Target, a KilA-N DNA-binding domain-containing protein from a Bacteroidales bacterium: MKYFTLIQRVKRVTFEIRIMEMEGDISLFLAIEKMMQESLFMHQGKLVVKDVDLAAIYGVKVTDLRTKIRENISRFPSDFMIETCKGEYALTEPGILMLGGLLRSERARRVHMQFIEYFVHLLHDNGMSVFDLIKTVKNEL

Starting design, a 64-residue minibinder: MKFLTDEFFEELESLDLEEQLEFLESRYDEAVDDYEETKDIELEIEGLKIDYYINEVKMDIEAQ

The two are predicted to dock like this:
């Protein structure tokens, strides 16, 4: 958790400044960032968020979210998702970005756009390109 | 923004679903190429947002 917490603090300040200047959706972004800080944890060497917490963030039922994952399971290789208990999932940053593209509500769209902003900066600071991660999964489909 | 401009959305709205998909996929490929040349993180953000619209159009086509 120390690695992510340190990066979150630095990126949070920079990200908040950008959001204040870019869009009027500041309260949703701050709520997402707070929930992410409270929900993100280390599991098997990966930083993940539980499906129940993602469902709350996206404003969907966890059962509907799990159904979407299972219907699209080939989009969630082990770098994107871990099964924490039977039928329960935790998603990494690229897994969360993959999930948001499968949800159809207006709230899910707004949340997903904020996750794109958040995770691209986070991954880029760690030398990772989200394009490369997503492109690999799309090519295997 | 280089890609997600008012002109981009005006063009997108004028197209039918299959044309929208072709337009979006072309703009996505361009954003990836431009990102690979410049490593400008804003191009990666734009490309991922275009990818979101690609997925929406694909779902709309499938729902016809």
């Amino acid at each position: 958790m120390k690695y992510f917490t340190l990066i979150q603090r630095v990126k949070r300040v920079t990200f908040e400044i950008r959001i204040m200047e870019m869009e009027g959706d500041i309260s949703l972004f701050l709520a997402i960032e707070k929930m992410m800080q409270e929900s993100l944890f280390m599991h098997q060497g990966k930083l993940v968020v539980k499906d129940v917490d993602l469902a709350a963030i996206y404003g969907v039922k966890v059962t509907d979210l799990r159904t979407k994952i299972r219907e699209n399971i080939s989009r969630f290789p082990s770098d994107f998702m871990i099964e924490t208990c039977k039928g329960e999932y935790a998603l990494t940053e690229p897994g969360i970005l993959m999930l948001g593209g499968l949800l159809r509500s207006e709230r899910a769209r707004r949340v997903h756009m904020q996750f794109i902003e958040y995770f691209v900066h986070l991954l880029h600071d760690n030398g990772m390109s989200v394009f490369d991660l997503i492109k690999t999964v799309k090519n295997e489909l | 923004m280089k890609f997600l401009t008012d002109e981009f959305f005006e063009e997108l709205e004028s197209l039918d679903l299959e044309e929208q998909l072709e337009f979006l996929e072309s703009r996505y490929d361009e954003a990836v190429d431009d990102y690979e040349e410049t490593k400008d993180i804003e191009l990666e953000i734009e490309g991922l947002k275009i990818d979101y619209y690609i997925n929406e159009v694909k779902m709309d086509i499938e729902a016809q």

The site is a mostly helical surface of the target. It has a hydrophobic patch formed by M113, I116, V120, V130 and F131, bordered by polar residues including R104, R109, E117, H121, H124 and S129. The binder lays its third helix along this surface, while its second helix covers target F131.

All structures and binding outcomes here are computed, not measured. Each mutant is made from the best design so far, called the template, and is compared with it. Edited positions always belong to the binder.

## Mutant 1

What follows from I to V at position 41 and Y to F at position 52? In the template, I41 rests on target V120, H121 and H124, and Y52 on target G101, R109, H112 and M113.

Prediction: Predicted binding is reduced, and the template stays. V41 keeps the same partners, but F52 no longer reaches target G101. The missing hydroxyl may matter, though the two edits cannot be separated.

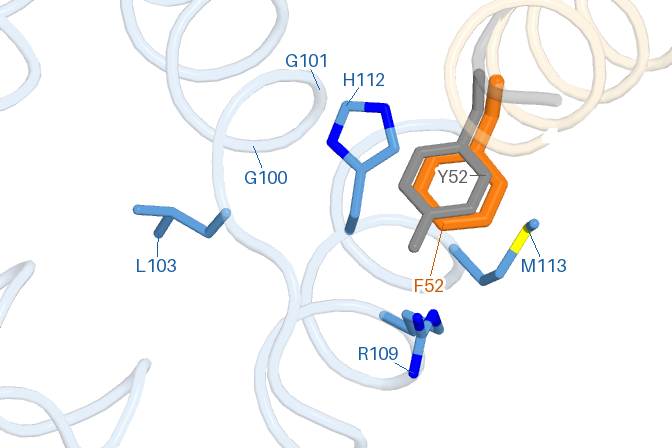
Y to F at position 52 near target G101, R109, H112 and M113, with the old side chain gray, the new one orange and target residues blue. Here and below, any dashes link polar atoms that lie close in one sampled model; the discussion ignores those that don't recur across predictions.

## Mutant 2

How does the binder respond to Y to F at position 53 and D to E at position 60? Y53 lies against target M113, and D60 forms a salt bridge with target R104.

Prediction: The pair is predicted to be neutral and is not kept. F53 still meets M113, while E60 has no lasting partner. The pose shifts: binder D51 loses its salt bridge to target K138, but binder E36 and E56 pair with target K135 and R109. The new bridges may offset those lost.

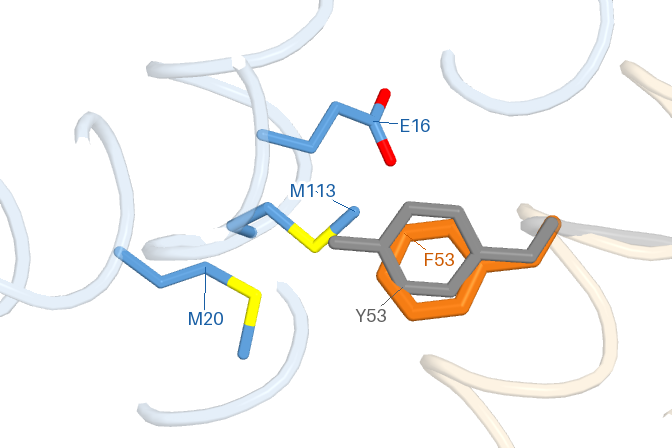
Y to F at position 53 near target E16, M20 and M113, with the old binder laid onto the new pose.

## Mutant 3

What about L to I at position 48 with N to Q at position 55? L48 sits among target I116, V130 and F131, whereas N55 only grazes target R75 and G101.

Prediction: Predicted binding is unchanged, as is the template. I48 retains the leucine's partners and adds target I134, and Q55 stays peripheral. This hydrophobic patch seems to accept either branched side chain.

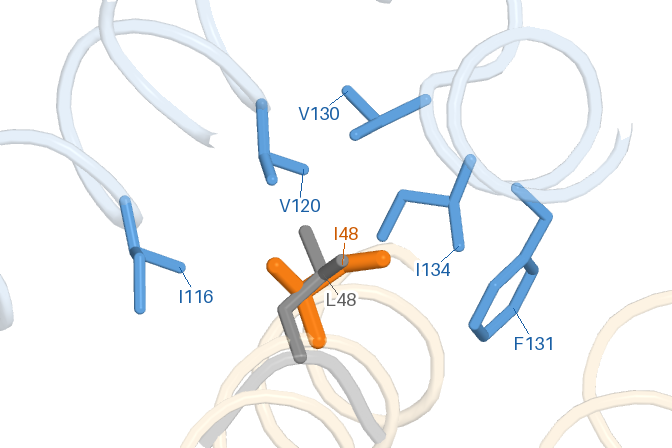
L to I at position 48, among target I116, V120, V130, F131 and I134.

## Mutant 4

What does K to I at position 49 do? The lysine lays its carbon chain on target M113 and I116 and forms a salt bridge with target E117.

Prediction: The edit is predicted to be strongly deleterious and is discarded. The binder can no longer be placed with confidence. Isoleucine is hydrophobic but short and uncharged, so the likely cost is the reach and charge that pair lysine with E117.

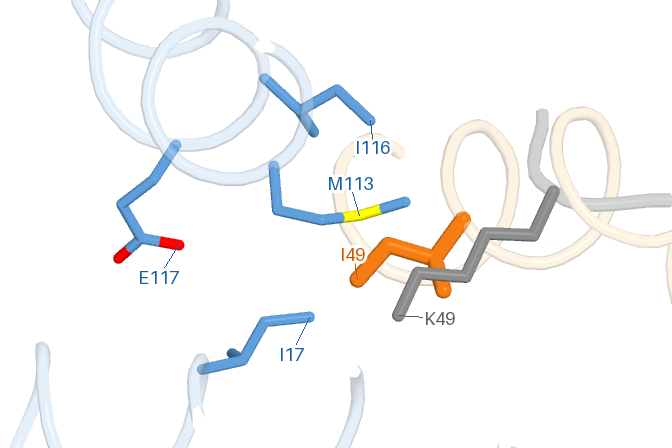
K to I at position 49, near target M113, I116 and E117.

## Mutant 5

How does E to D at position 44 fare? E44 packs against target V120, V130 and F131, and hydrogen-bonds to target S129 and the backbone of V130 and F131.

Prediction: This is a large predicted loss, so the template stands. D44 keeps the V130 backbone bond and finds target H124, but loses the bonds to S129 and F131. Binder L48 also comes off F131. The charge is the same, which suggests that aspartate is too short to set its carboxylate in the same place.

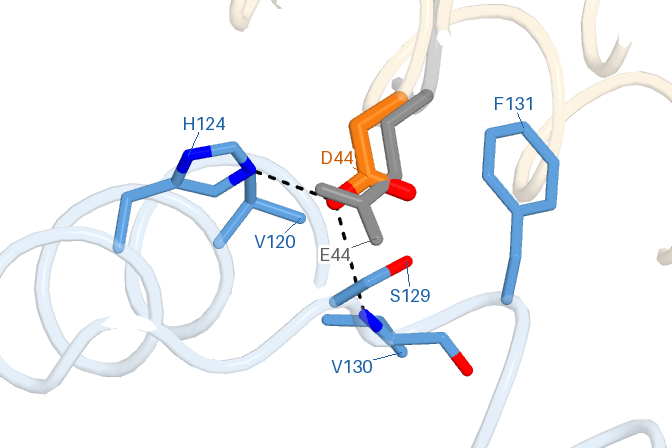
E to D at position 44, beside target V120, H124, S129, V130 and F131.

## Mutant 6

What happens with K to G at position 49, where lysine spans target M113 and I116 and pairs with target E117?

Prediction: The modelled interaction gets much weaker, with no reliable pose, and the edit is dropped. Glycine offers neither packing nor charge, and it may also loosen the helix.

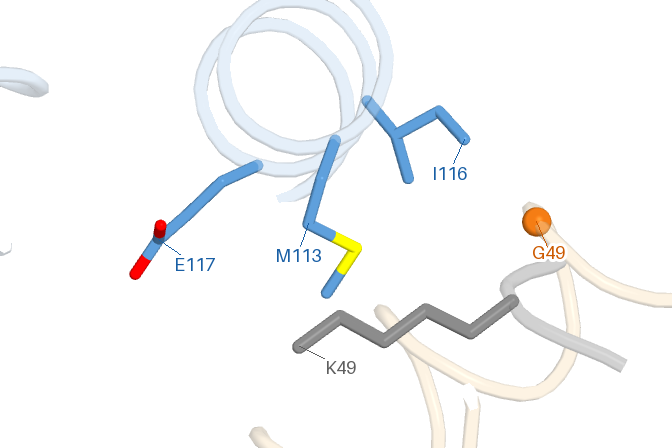
K to G at position 49, near target M113, I116 and E117.

## Mutant 7

And E to K at position 44? This reverses the charge of the side chain that hydrogen-bonds to target S129, V130 and F131.

Prediction: The edit is predicted to be deleterious and is not kept. K44 still lies on target V120 and F131, but the hydrogen bonds vanish, probably because lysine cannot accept them from backbone NH groups. The contacts do not explain why it costs less than aspartate.

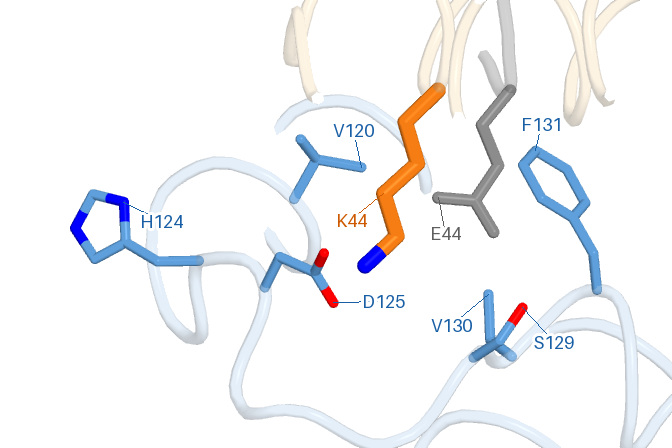
K in place of E at position 44, near target V120, H124, S129, V130 and F131.

## Mutant 8

What comes of K to T at position 49 with M to Q at position 59? K49 contacts target M113, I116 and E117, and M59 leans on target R104.

Prediction: Predicted binding is reduced, leaving the template in place. T49 only brushes I116, and Q59 hydrogen-bonds to target K68. Binder Y53 leaves M113, and binder D51 parts from target K138. Losing the lysine is the likely cause, although it is unclear why the drop is smaller than with isoleucine or glycine.

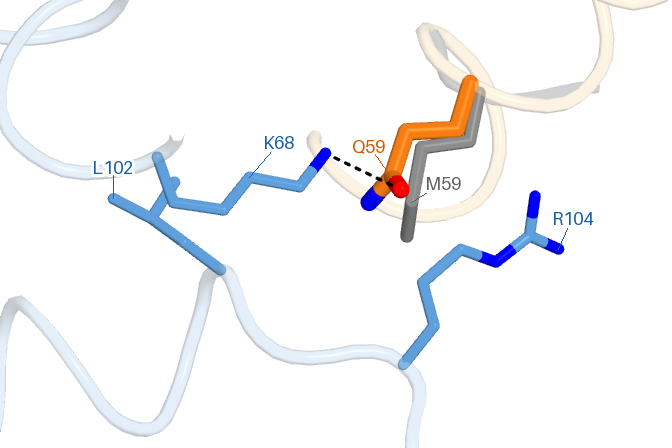
M to Q at position 59 near target K68, L102 and R104, with the old binder laid onto the new pose.

## Mutant 9

How do I to A at position 41 and E to D at position 44 act together? I41 covers target V120, H121 and H124, next to the hydrogen bonds from E44 to target S129, V130 and F131.

Prediction: The result is a predicted loss, and neither edit is kept. A41 touches only H124, while D44 again bonds to H124 and the V130 backbone. The loss is milder than with D44 alone, perhaps because alanine lets the helix settle differently: binder I45 now reaches target H121.

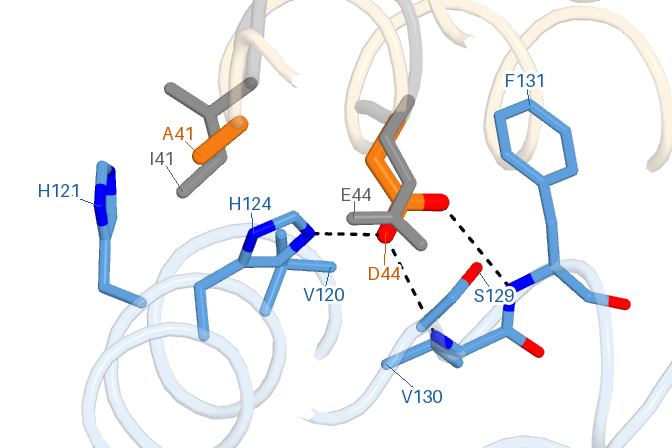
I to A at position 41 and E to D at position 44, near target V120, H121, H124, S129, V130 and F131.

## Mutant 10

What is the effect of E to R at position 42 with E to Q at position 44? E42 skims target H121, while E44 bonds to target S129, V130 and F131.

Prediction: The modelled interaction gets far weaker, and the mutant is set aside. No dependable pose emerges. Glutamine matches glutamate in length but lacks its charge and may accept hydrogen bonds less well, though R42 could share the blame.

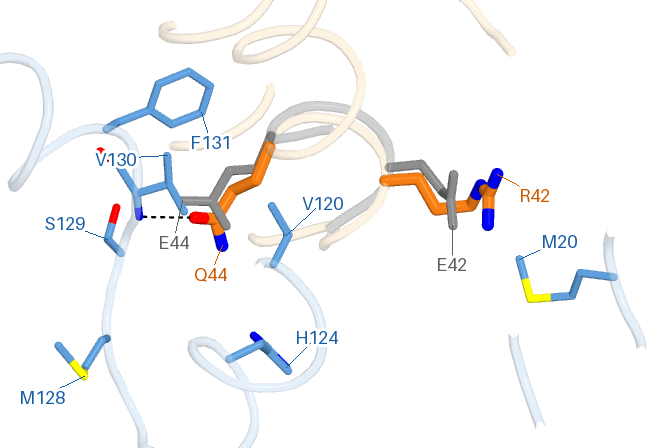
E to R at position 42 and E to Q at position 44, with target V120, H124, S129, V130 and F131.

## Mutant 11

Where do E to K at position 44 and Y to L at position 52 lead? E44 bonds to the target around V130, and Y52 lies on target G101, R109, H112 and M113.

Prediction: Predicted binding is sharply reduced, the pose is uncertain, and the template stays. This is worse than K44 alone, so L52 appears to add damage. Leucine probably cannot cover the surface that the aromatic ring does.

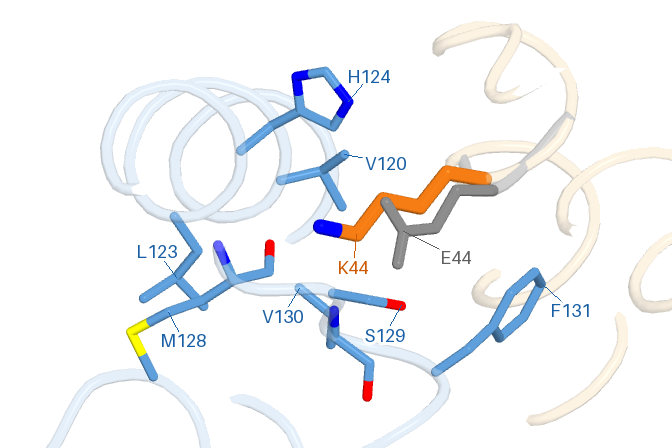
E to K at position 44 near target V120, H124, S129, V130 and F131, with the mutant laid onto the earlier design's pose.

## Mutant 12

What about E to Y at position 44 with L to K at position 48? Both original side chains contact target V130 and F131, and L48 also meets target I116.

Prediction: The pair is predicted to be highly deleterious and is dropped. The binder finds no convincing placement. Tyrosine removes the carboxylate and lysine brings a charge into a hydrophobic patch, so either could be responsible.

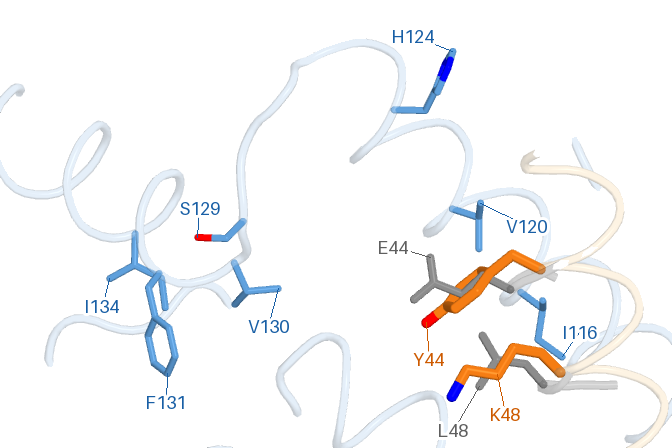
E to Y at position 44 and L to K at position 48, near target I116, V120, V130, F131 and I134.

## Mutant 13

How does L to F at position 43 with N to S at position 55 turn out? L43 has only a glancing contact with target F131, as N55 does with target R75 and G101.

Prediction: There is no predicted gain or loss, and the template is retained. F43 and S55 remain at the margin, which may explain the tolerance. Binder D60 loses its salt bridge to target R104 at no evident net cost.

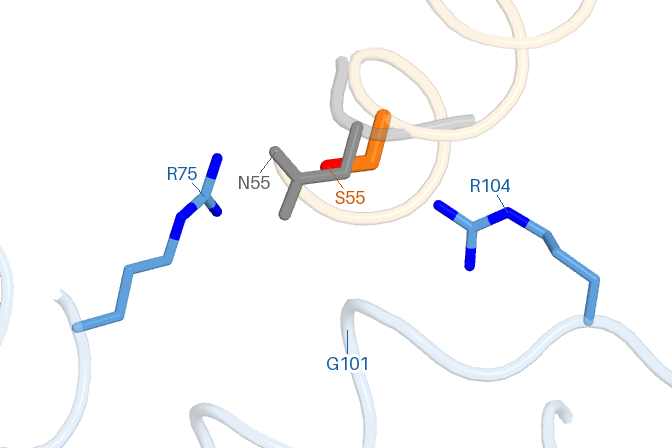
N to S at position 55, near target R75, G101 and R104.

## Mutant 14

What follows from E to Q at position 42 and E to T at position 56? The glutamates lightly touch target H121 and R104, respectively.

Prediction: The edits are predicted to be neutral and are not carried forward. Both new side chains make equally light contact. Binder E44 loses its bonds to target S129 and F131, while binder Y28 and L48 gain packing on target I134, which may compensate.

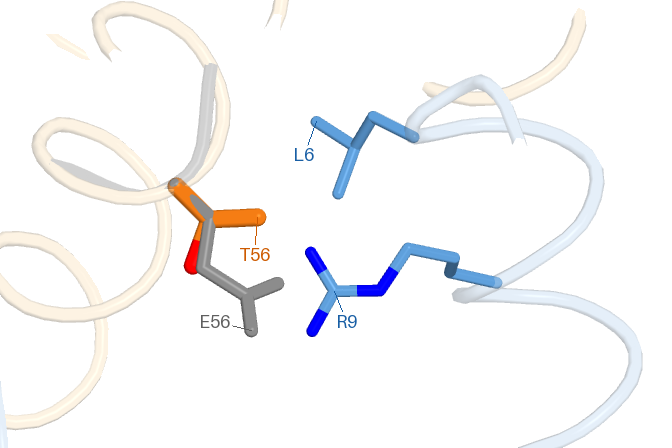
E to T at position 56 with target L6 and R9, the old binder laid onto the new pose.

## Mutant 15

What if E to Q at position 42 accompanies E to K at position 44? E42 lies at the edge of target H121, and E44 bonds to target S129, V130 and F131.

Prediction: The modelled interaction gets weaker, so the template holds. Q42 has no stable contact, and K44 packs on target V120 and F131 without hydrogen bonds. The outcome resembles K44 alone, pointing to that edit as the cause.

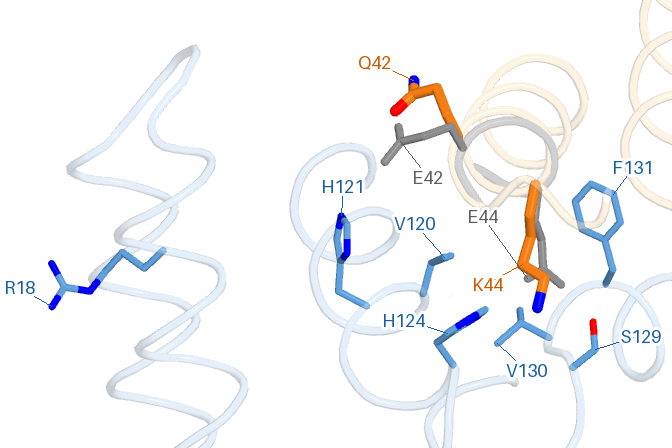
E to Q at position 42 and E to K at position 44, near target V120, H121, H124, S129, V130 and F131.

## Mutant 16

How do E to Q at position 44 and M to Y at position 59 fare? E44 bonds to the target backbone at V130 and F131, and M59 rests on target R104.

Prediction: A large predicted loss rules this mutant out, and its pose is unresolved. Both mutants carrying Q44 behave this way, which casts suspicion on glutamine, although it is never tested alone.

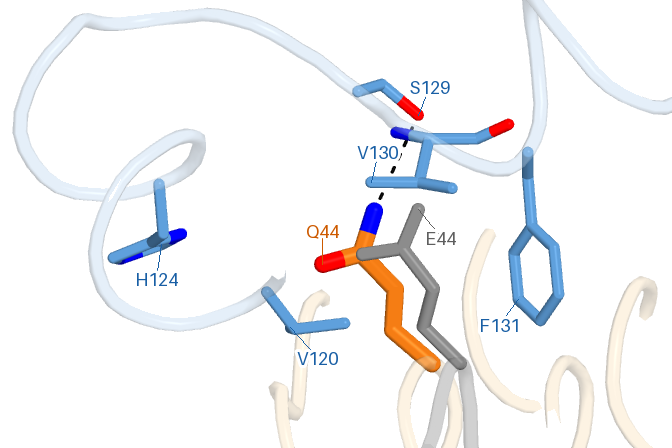
E to Q at position 44, beside target V120, H124, S129, V130 and F131.

## Mutant 17

What comes of Y to F at position 35 with E to N at position 56? Y35, on the second helix, lies against target F131, and E56 grazes target R104.

Prediction: Predicted binding is improved, and this mutant becomes the template. F35 keeps the ring contact with F131. N56 both packs on R104 and hydrogen-bonds to it, and binder M59 gains target L102. The closer fit to the arginine is a plausible reason, but neither edit is isolated.

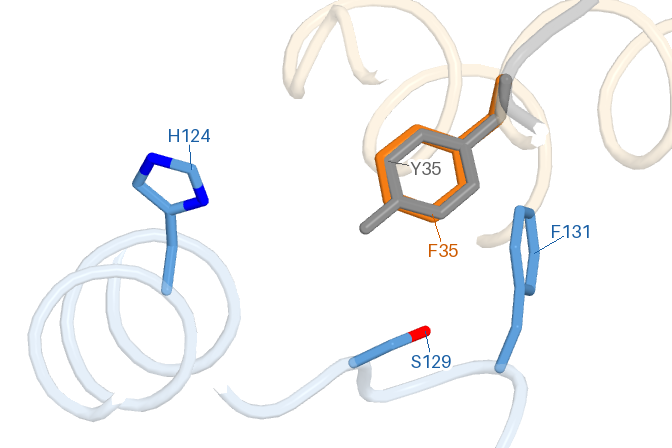
Y to F at position 35, near target H124, S129 and F131.

## Mutant 18

What is the effect of D to F at position 6 with G to A at position 47? D6, on the first helix, has no regular target contact, and G47 scarcely meets target F131.

Prediction: The pair is predicted to be beneficial, and both edits join the template. F6 stays clear of the target, while A47 packs on F131. Binder Y28 leaves F131, and binder E36 is no longer close to the like-charged target D132. Alanine may fill a small gap and steady the helix, but an indirect effect of F6 cannot be excluded.

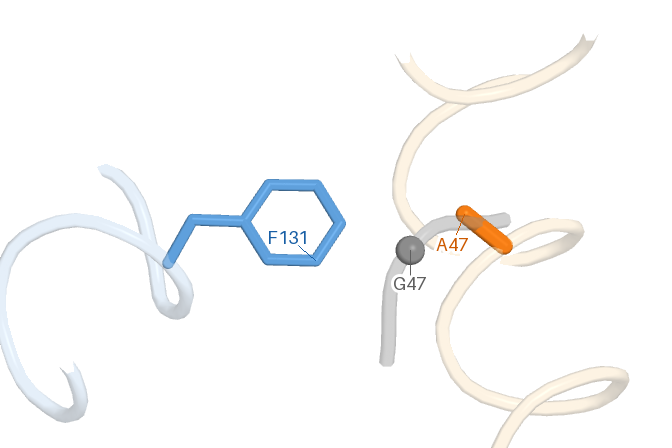
G to A at position 47, beside target F131.

## Mutant 19

What does I to P at position 41 do? In the current template, I41 sits near the start of the third helix, against target H121 and H124.

Prediction: The edit brings a predicted gain and is kept. P41 touches only H124, but binder E42 now hydrogen-bonds to H121, and binder F35 and E44 gain packing on target S129 and V130. Proline is often comfortable in a helix's first turn, and its rigid ring may help position these neighbours.

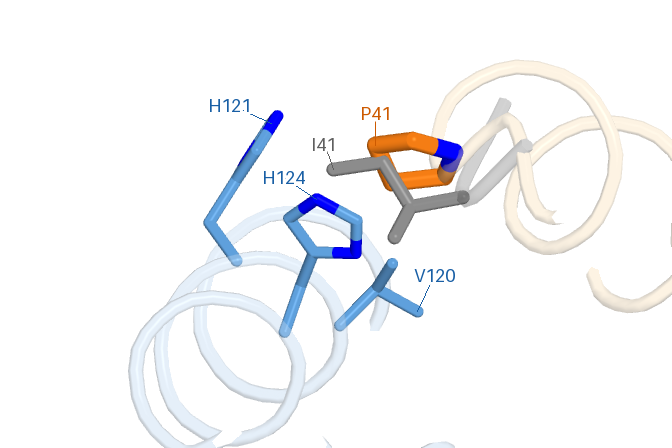
I to P at position 41, near target V120, H121 and H124.

## What the target wants

The best design overall is mutant 19: MKFLTFEFFEELESLDLEEQLEFLESRYDEAVDDFEETKDPELEIEALKIDYYINNVKMDIEAQ

It carries D to F at position 6, Y to F at position 35, I to P at position 41, G to A at position 47 and E to N at position 56. Its predicted binding is greatly improved over the start, and its modelled interface is confident.

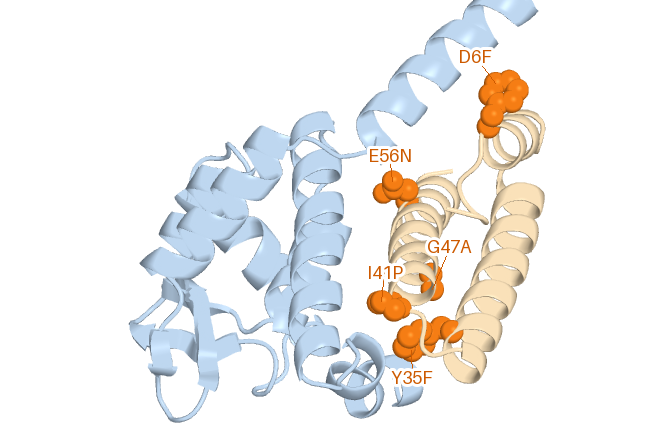
The whole final complex, with the target pale blue, the binder pale orange and side chains that differ from the start as orange spheres.

The predictions favor a helix held by two charged side chains. Glutamate at binder position 44 accepts hydrogen bonds from the backbone of target V130 and F131, and lysine at position 49 crosses target M113 to pair with E117. Every mutant that replaces either shows a predicted loss, even with aspartate at 44.

Around them, the predictions favor hydrophobic packing. Leucine or isoleucine at binder position 48 suits target I116, V130 and F131, while binder V32, F35 and A47 also enclose F131. Aromatic rings at positions 52 and 53 cover target M113, with tyrosine the safer choice at 52. At the ends of the interface, the preferred design has proline at 41 against target H124, and asparagine at 56 beside target R104, which binder M59 and D60 also engage. Peripheral positions 43 and 55 appear tolerant.

The predictions argue against shortening, neutralizing or reversing the glutamate at 44, and against short, uncharged residues at 49. On evidence from paired edits, they also discourage a charge at 48 and removing the ring at 52.